Side-chain changes in a minibinder against a Bacillota HD domain protein

The surface we are looking at belongs to an HD domain-containing protein from Bacillota. It is mostly helical, with adjoining loops, and it mixes nonpolar side chains with polar and charged ones. Every structure and binding outcome here came from computational prediction, and none was measured.

The target sequence: MRNTNIIYELPFIQAHLEELDSLEATRIYCRHNLEHFLSVARICYTLCLEQKVNIPKDLIYTTALLHDLGRVEEIKHGTSHDHASVDLAIQALTYTDYTAEEQASILKAIGNHRGRDVATTDDTFVQLFKQADNLSRDCYNCRVRDLCKWSDERKNLHIKY

The starting minibinder, 64 residues long: LDEEIPALIKEIISLYKKYSKNGYFTDKQAKEIAKLLRKGNKLWREKRRLKRSGKKSGKPSRRR

The binder's first helix lay against target V86, D87 and I90, a loop passed target N112, and the second helix ran from target K108 toward T94. Each variant was made from the best design so far, which I will call the parent sequence.

We begin with L37F, in the binder's second helix, where leucine rested against target A100, Q103 and A104. When this change was made, predicted binding went up, and L37F was carried forward. Phenylalanine kept A100 and Q103 and exchanged A104 for L93 and L107. The larger ring probably filled this nonpolar patch more completely.

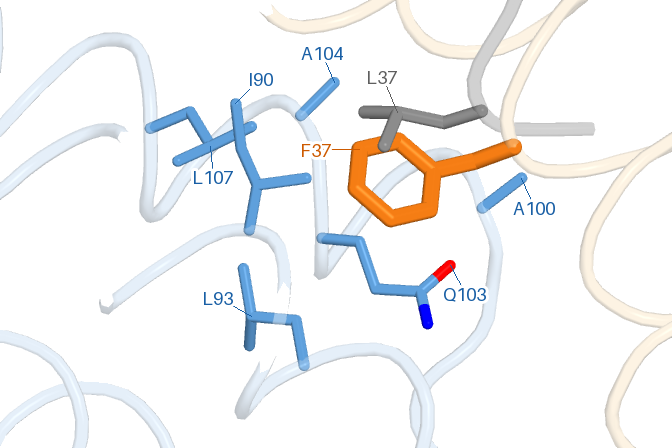
L37F among target L93, A100, Q103 and L107, with the old side chain gray, the new one orange and target residues blue. Throughout, dashed lines are the polar contacts of just the one model drawn; the text goes by what most predictions agree on, which may be fewer bonds.

R38L+R45L replaced two arginines on that helix. Binder R38 formed a salt bridge with target E101, while R45 touched target D97 and hydrogen-bonded to the backbone of T96 and Y98. Following these changes, the binder was predicted to bind far less tightly. No reliable pose emerged. Leucine can supply neither a charge nor a side-chain hydrogen bond, which may explain the loss, though the two changes could not be separated.

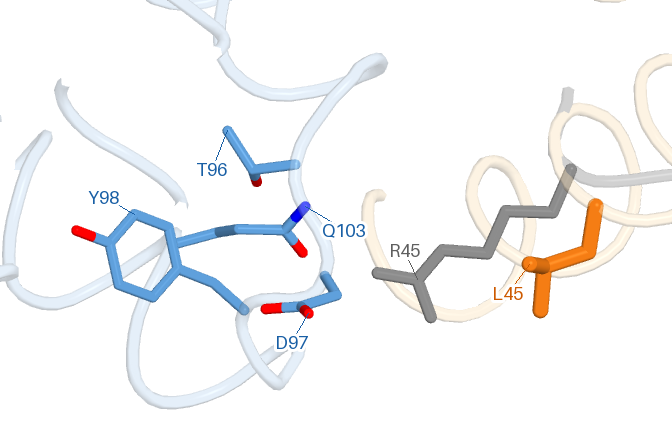
R45L near target T96, D97 and Y98, with the variant laid onto the parent's pose.

In T26S+W44R, the binder's loop threonine had only grazed target K108, while its second-helix tryptophan lay against target T94 and hydrogen-bonded to its backbone. This variant probably bound far worse, going by the prediction. S26 still grazed K108, and R44 reached target T94, Y95 and T96, but binder Y16 lost target L107, and R45 lost its bond to T96. The new contacts apparently did not make up for the disturbance elsewhere.

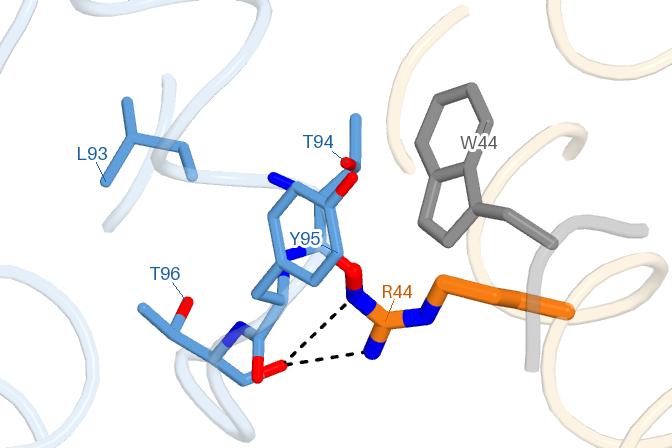
W44R beside target L93, T94, Y95 and T96.

Next came F25S+R48S. In the binder's loop, F25 leaned on target L107 and K108 and made a backbone hydrogen bond to N112; in the second helix, R48 touched target T94 and Y95 and hydrogen-bonded to T94. The model suggested that this pair left affinity far lower than before. S25 only brushed K108 and N112, and S48 found no lasting partner. The short serines likely loosened both ends of the interface.

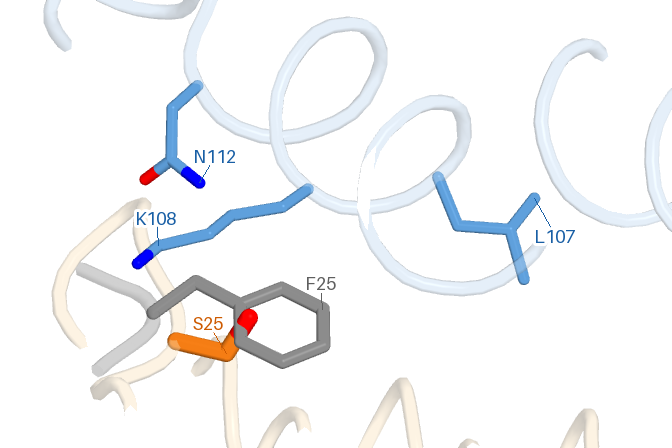
F25S beside target L107, K108 and N112.

W44R was then tried alone, replacing the binder's ring against target T94. Judged against the parent sequence, it conferred greatly diminished predicted binding. Arginine still touched T94 but made no hydrogen bond there. Despite small gains elsewhere, binder Y16 and R45 again lost bonds to the target backbone. So this change was damaging without T26S, perhaps because a flexible, charged chain could not seat the helix as a broad, rigid ring did.

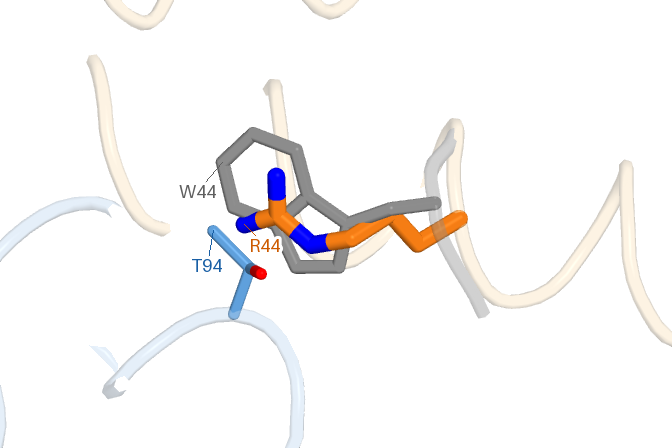
W44R next to target T94.

I9N+F37Y involved both binder helices. I9 lightly touched target I90 and T94, and F37 sat among target L93, A100, Q103 and L107. The model said the pair greatly weakened the interface, and it could not place the binder with confidence. Both changes brought polar groups to largely nonpolar surroundings, where either might have given up water without finding a new partner.

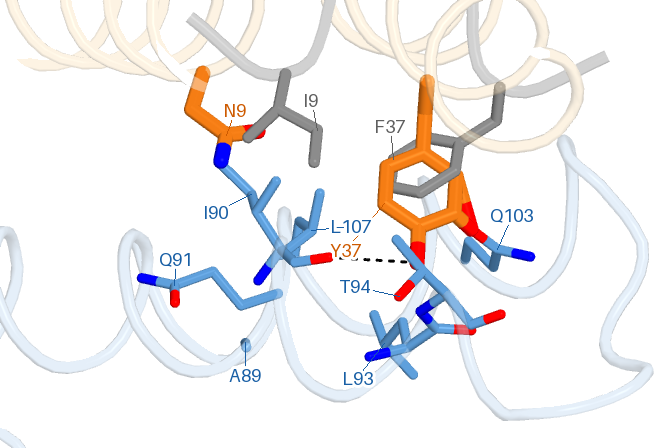
I9N and F37Y with target I90, L93, T94, Q103 and L107.

D27E+W44Q lengthened the binder aspartate that paired with target K108 and put glutamine in place of the tryptophan on target T94. With these changes made, computed binding went down sharply. There was no dependable pose to inspect. Losing the ring would fit what we saw with W44R, although the longer acid may have contributed too.

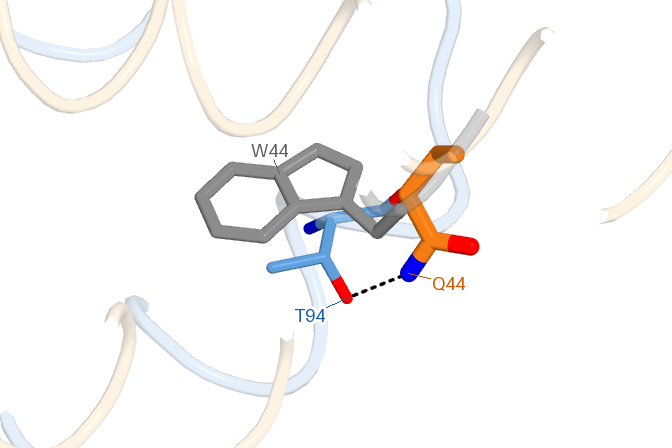
W44Q next to target T94.

Now consider K17R+F25V. Binder K17, in the first helix, touched target H83, and F25 had its ring on target L107 and K108 and its backbone bonded to N112. Following these changes, the binder was expected to bind more tightly, and both entered the parent sequence. R17 kept H83 and added a salt bridge to target D87. V25 gave up the ring's contacts but, unlike the earlier serine, preserved the backbone bond, and binder Y24 settled against N112. The new charge pair, the resettled loop or both could account for the gain.

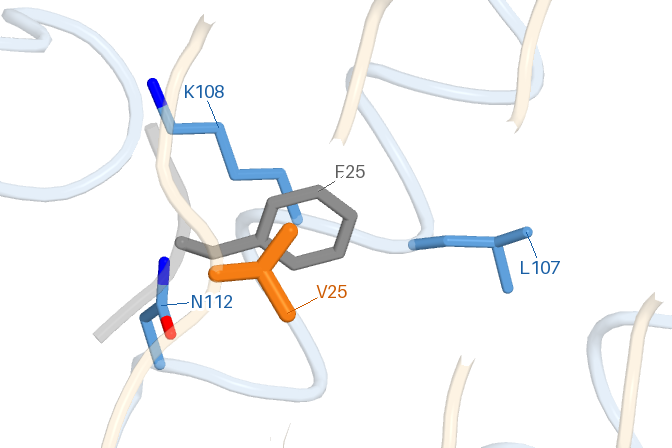
F25V beside target L107, K108 and N112.

Y16F+D27S removed a hydroxyl and a charge. Binder Y16, in the first helix, contacted target V86, L107 and G111 and hydrogen-bonded to the backbone of the latter two. Binder D27 paired with target K108 while lying near D123. This variant probably bound better, according to the model, and it became the parent sequence. F16 kept the packing and added K108, S27 hydrogen-bonded to K108, and binder A30 and I33 met target K108 and A104, respectively. Serine may have relieved repulsion from D123, and the tyrosine's bonds may not have repaid the cost of burying its hydroxyl.

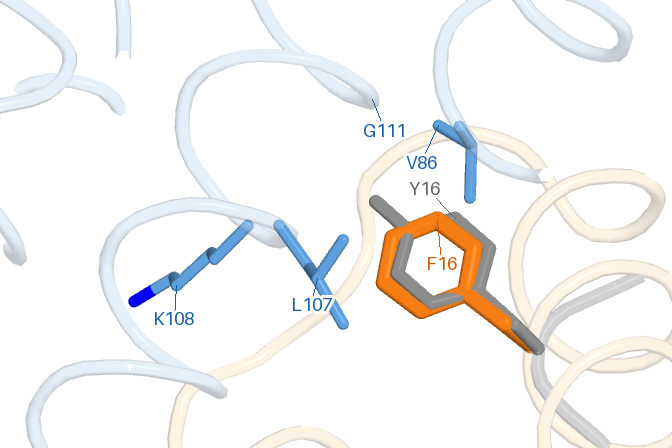
Y16F among target V86, L107, K108 and G111.

A30R+N41E put charges into the binder's second helix, where A30 lay against target K108 and N41 hydrogen-bonded to target Q103. The model suggested that affinity ended up far lower, and it offered no trustworthy pose. Arginine may have crowded and repelled K108, while glutamate, unlike asparagine, could not donate a side-chain hydrogen bond.

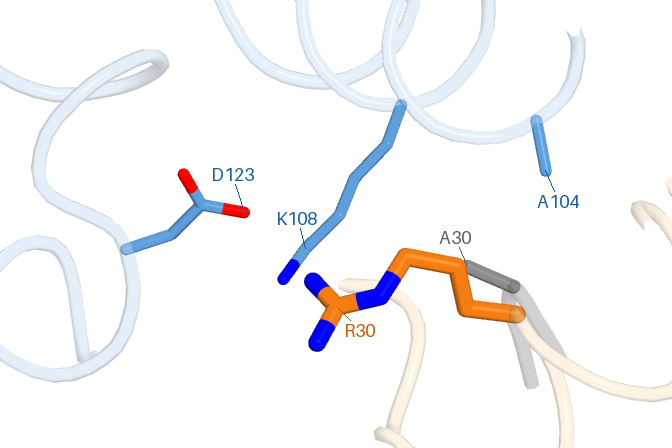
A30R near target A104, K108 and D123, with the variant laid onto the parent's pose.

A34V+F37V enlarged one second-helix side chain and shrank another. Binder A34 touched target A100, and F37 by now contacted target I90, L93, A100, Q103 and L107. Judged against the parent sequence, the pair conferred much poorer modelled binding. The binder's placement was uncertain. Valine was plausibly too short for the patch at 37 and too bulky at 34, and its branched shape also suits helices poorly.

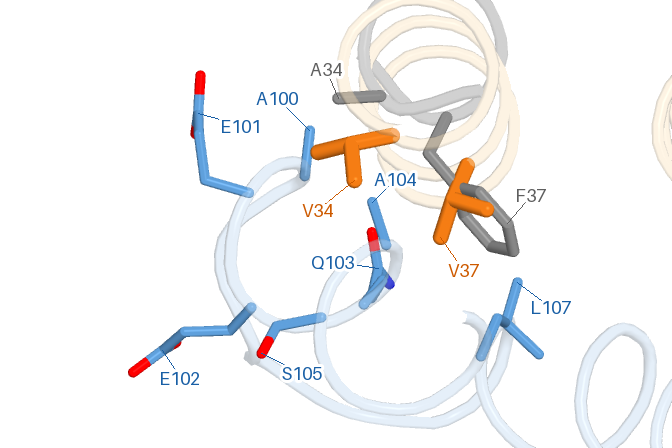
A34V and F37V near target A100, Q103, A104 and L107, with the variant laid onto the parent's pose.

Then came Y24S+R38H. The binder's loop tyrosine spread across target K108, N112, V118, A119 and D122, hydrogen-bonding to D122, and R38 paired with target E101. The model said these changes weakened the interface, though less severely than the preceding pair. S24 retained only N112 and found a hydrogen bond to target D117. H38 touched target A100 and replaced the salt bridge with a hydrogen bond. Reduced loop coverage or the missing charge could have been responsible.

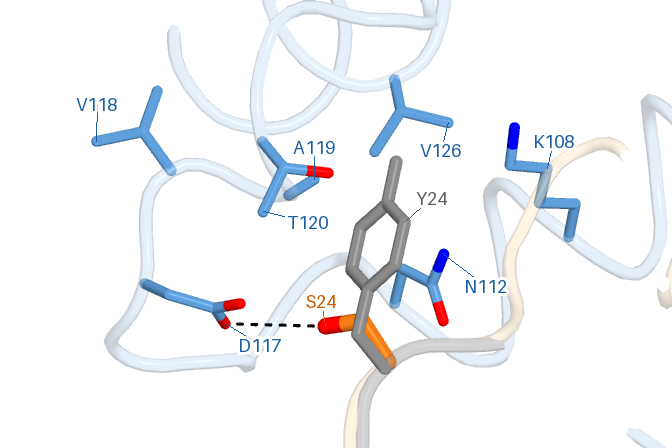
Y24S with target K108, N112, D117, V118 and A119.

Y24R+A34V changed the same tyrosine on the target's loop, together with the binder alanine facing target A100. The prediction was that this variant probably bound far worse. R24 moved to target T120, and V34 touched A100 and E101. Meanwhile binder V25 lost its bond to target N112, and S27 and A30 lost target K108. Either change may have levered this end of the binder out of position.

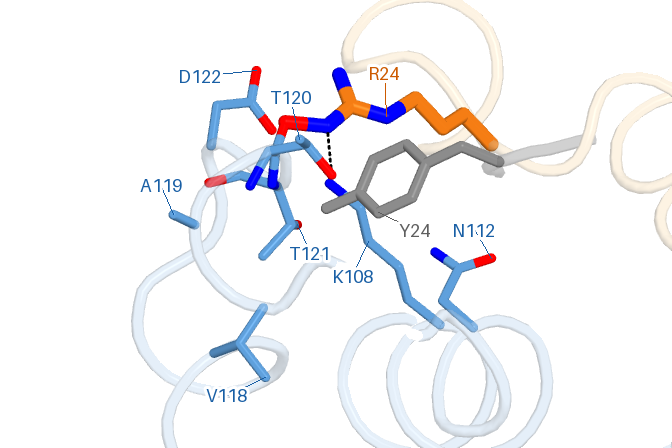
Y24R with target K108, N112, T120 and D122.

F16K+F37D exchanged two binder rings for charges. F16 rested on target V86, L107, K108 and G111, and F37 occupied the neighboring patch around L93. Following these changes, the binder was predicted to hold on far less tightly. No convincing complex formed in the model, probably because charged groups are costly to bury against nonpolar side chains.

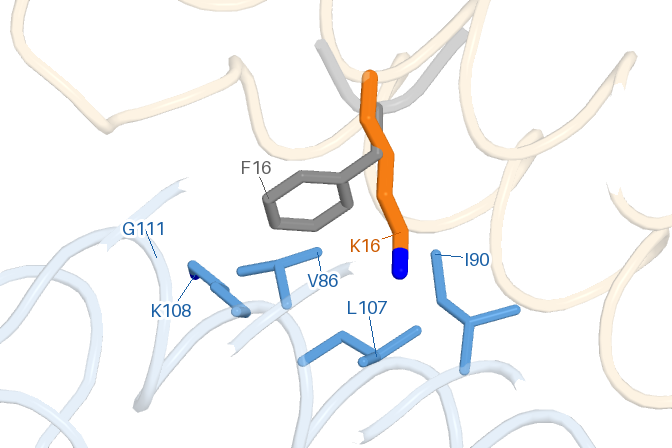
F16K near target V86, I90, L107 and G111, with the variant laid onto the parent's pose.

A34Q changed only the binder alanine against target A100. When it was made, predicted binding fell steeply. Glutamine still touched A100, but binder R38 lost its salt bridge to target E101, I33 lost target A104, and Y24 lost target A119. The local contact alone did not explain the drop. I would infer that a larger side chain here held the helix away, which also fits both variants containing A34V.

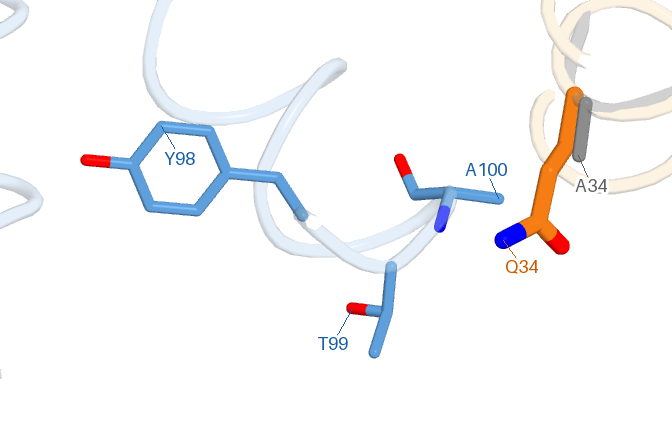
A34Q near target Y98, T99 and A100, with the parent laid onto the variant's pose.

F37V+W44K replaced the binder's phenylalanine in the patch around target L93 and L107 and its tryptophan on target T94. The model suggested that this left affinity far below that of the parent sequence. With no reliable pose, contacts could tell us little, but the result agreed with the earlier losses whenever either ring was removed.

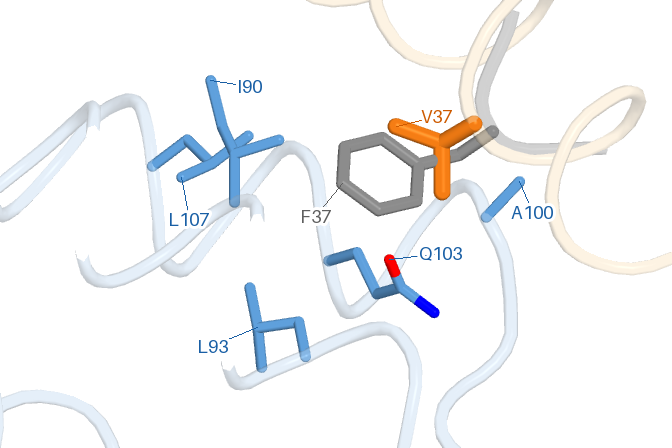
F37V among target I90, L93, A100, Q103 and L107.

The best design overall therefore carried Y16F+K17R+F25V+D27S+L37F, and it was predicted to bind far better than the starting binder.

Its sequence: LDEEIPALIKEIISLFRKYSKNGYVTSKQAKEIAKLFRKGNKLWREKRRLKRSGKKSGKPSRRR

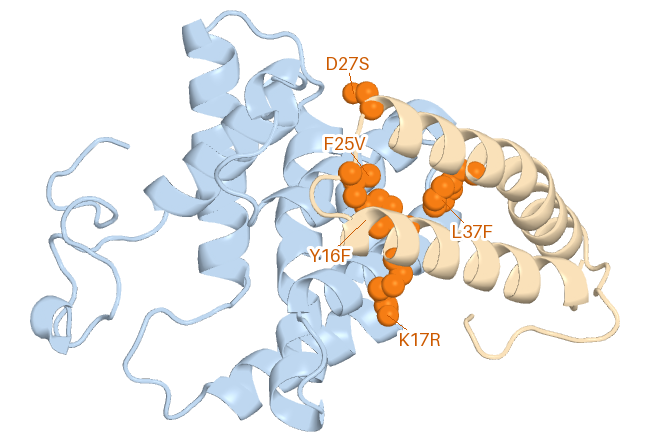
The whole final complex, with the target pale blue, the binder pale orange and the side chains that differ from the start as orange spheres.

So what did this target want from a binder? At the center, the predictions favored phenylalanine at binder positions 37 and 16, covering the nonpolar surface around target V86, L93 and L107, with binder I12 and I13 alongside on target I90. They also favored tryptophan at 44 against target T94 and a small alanine at 34 against target A100. The evidence was most direct for positions 34, 37 and 44, each of which was changed alone.

Around that center, where the evidence came from paired changes, the favored binder had arginines at 17 and 38 facing target D87 and E101, arginines at 45 and 48 bonding to the target backbone, and asparagine at 41 meeting target Q103. It had tyrosine at 24 across the target's loop, valine at 25 with its backbone bonded to target N112, and small, neutral residues at 27 and 30 beside target K108.

The predictions argued against putting charged or more polar groups into the nonpolar center, adding bulk where the helices approached closely, and giving up the rings at binder positions 24, 37 and 44.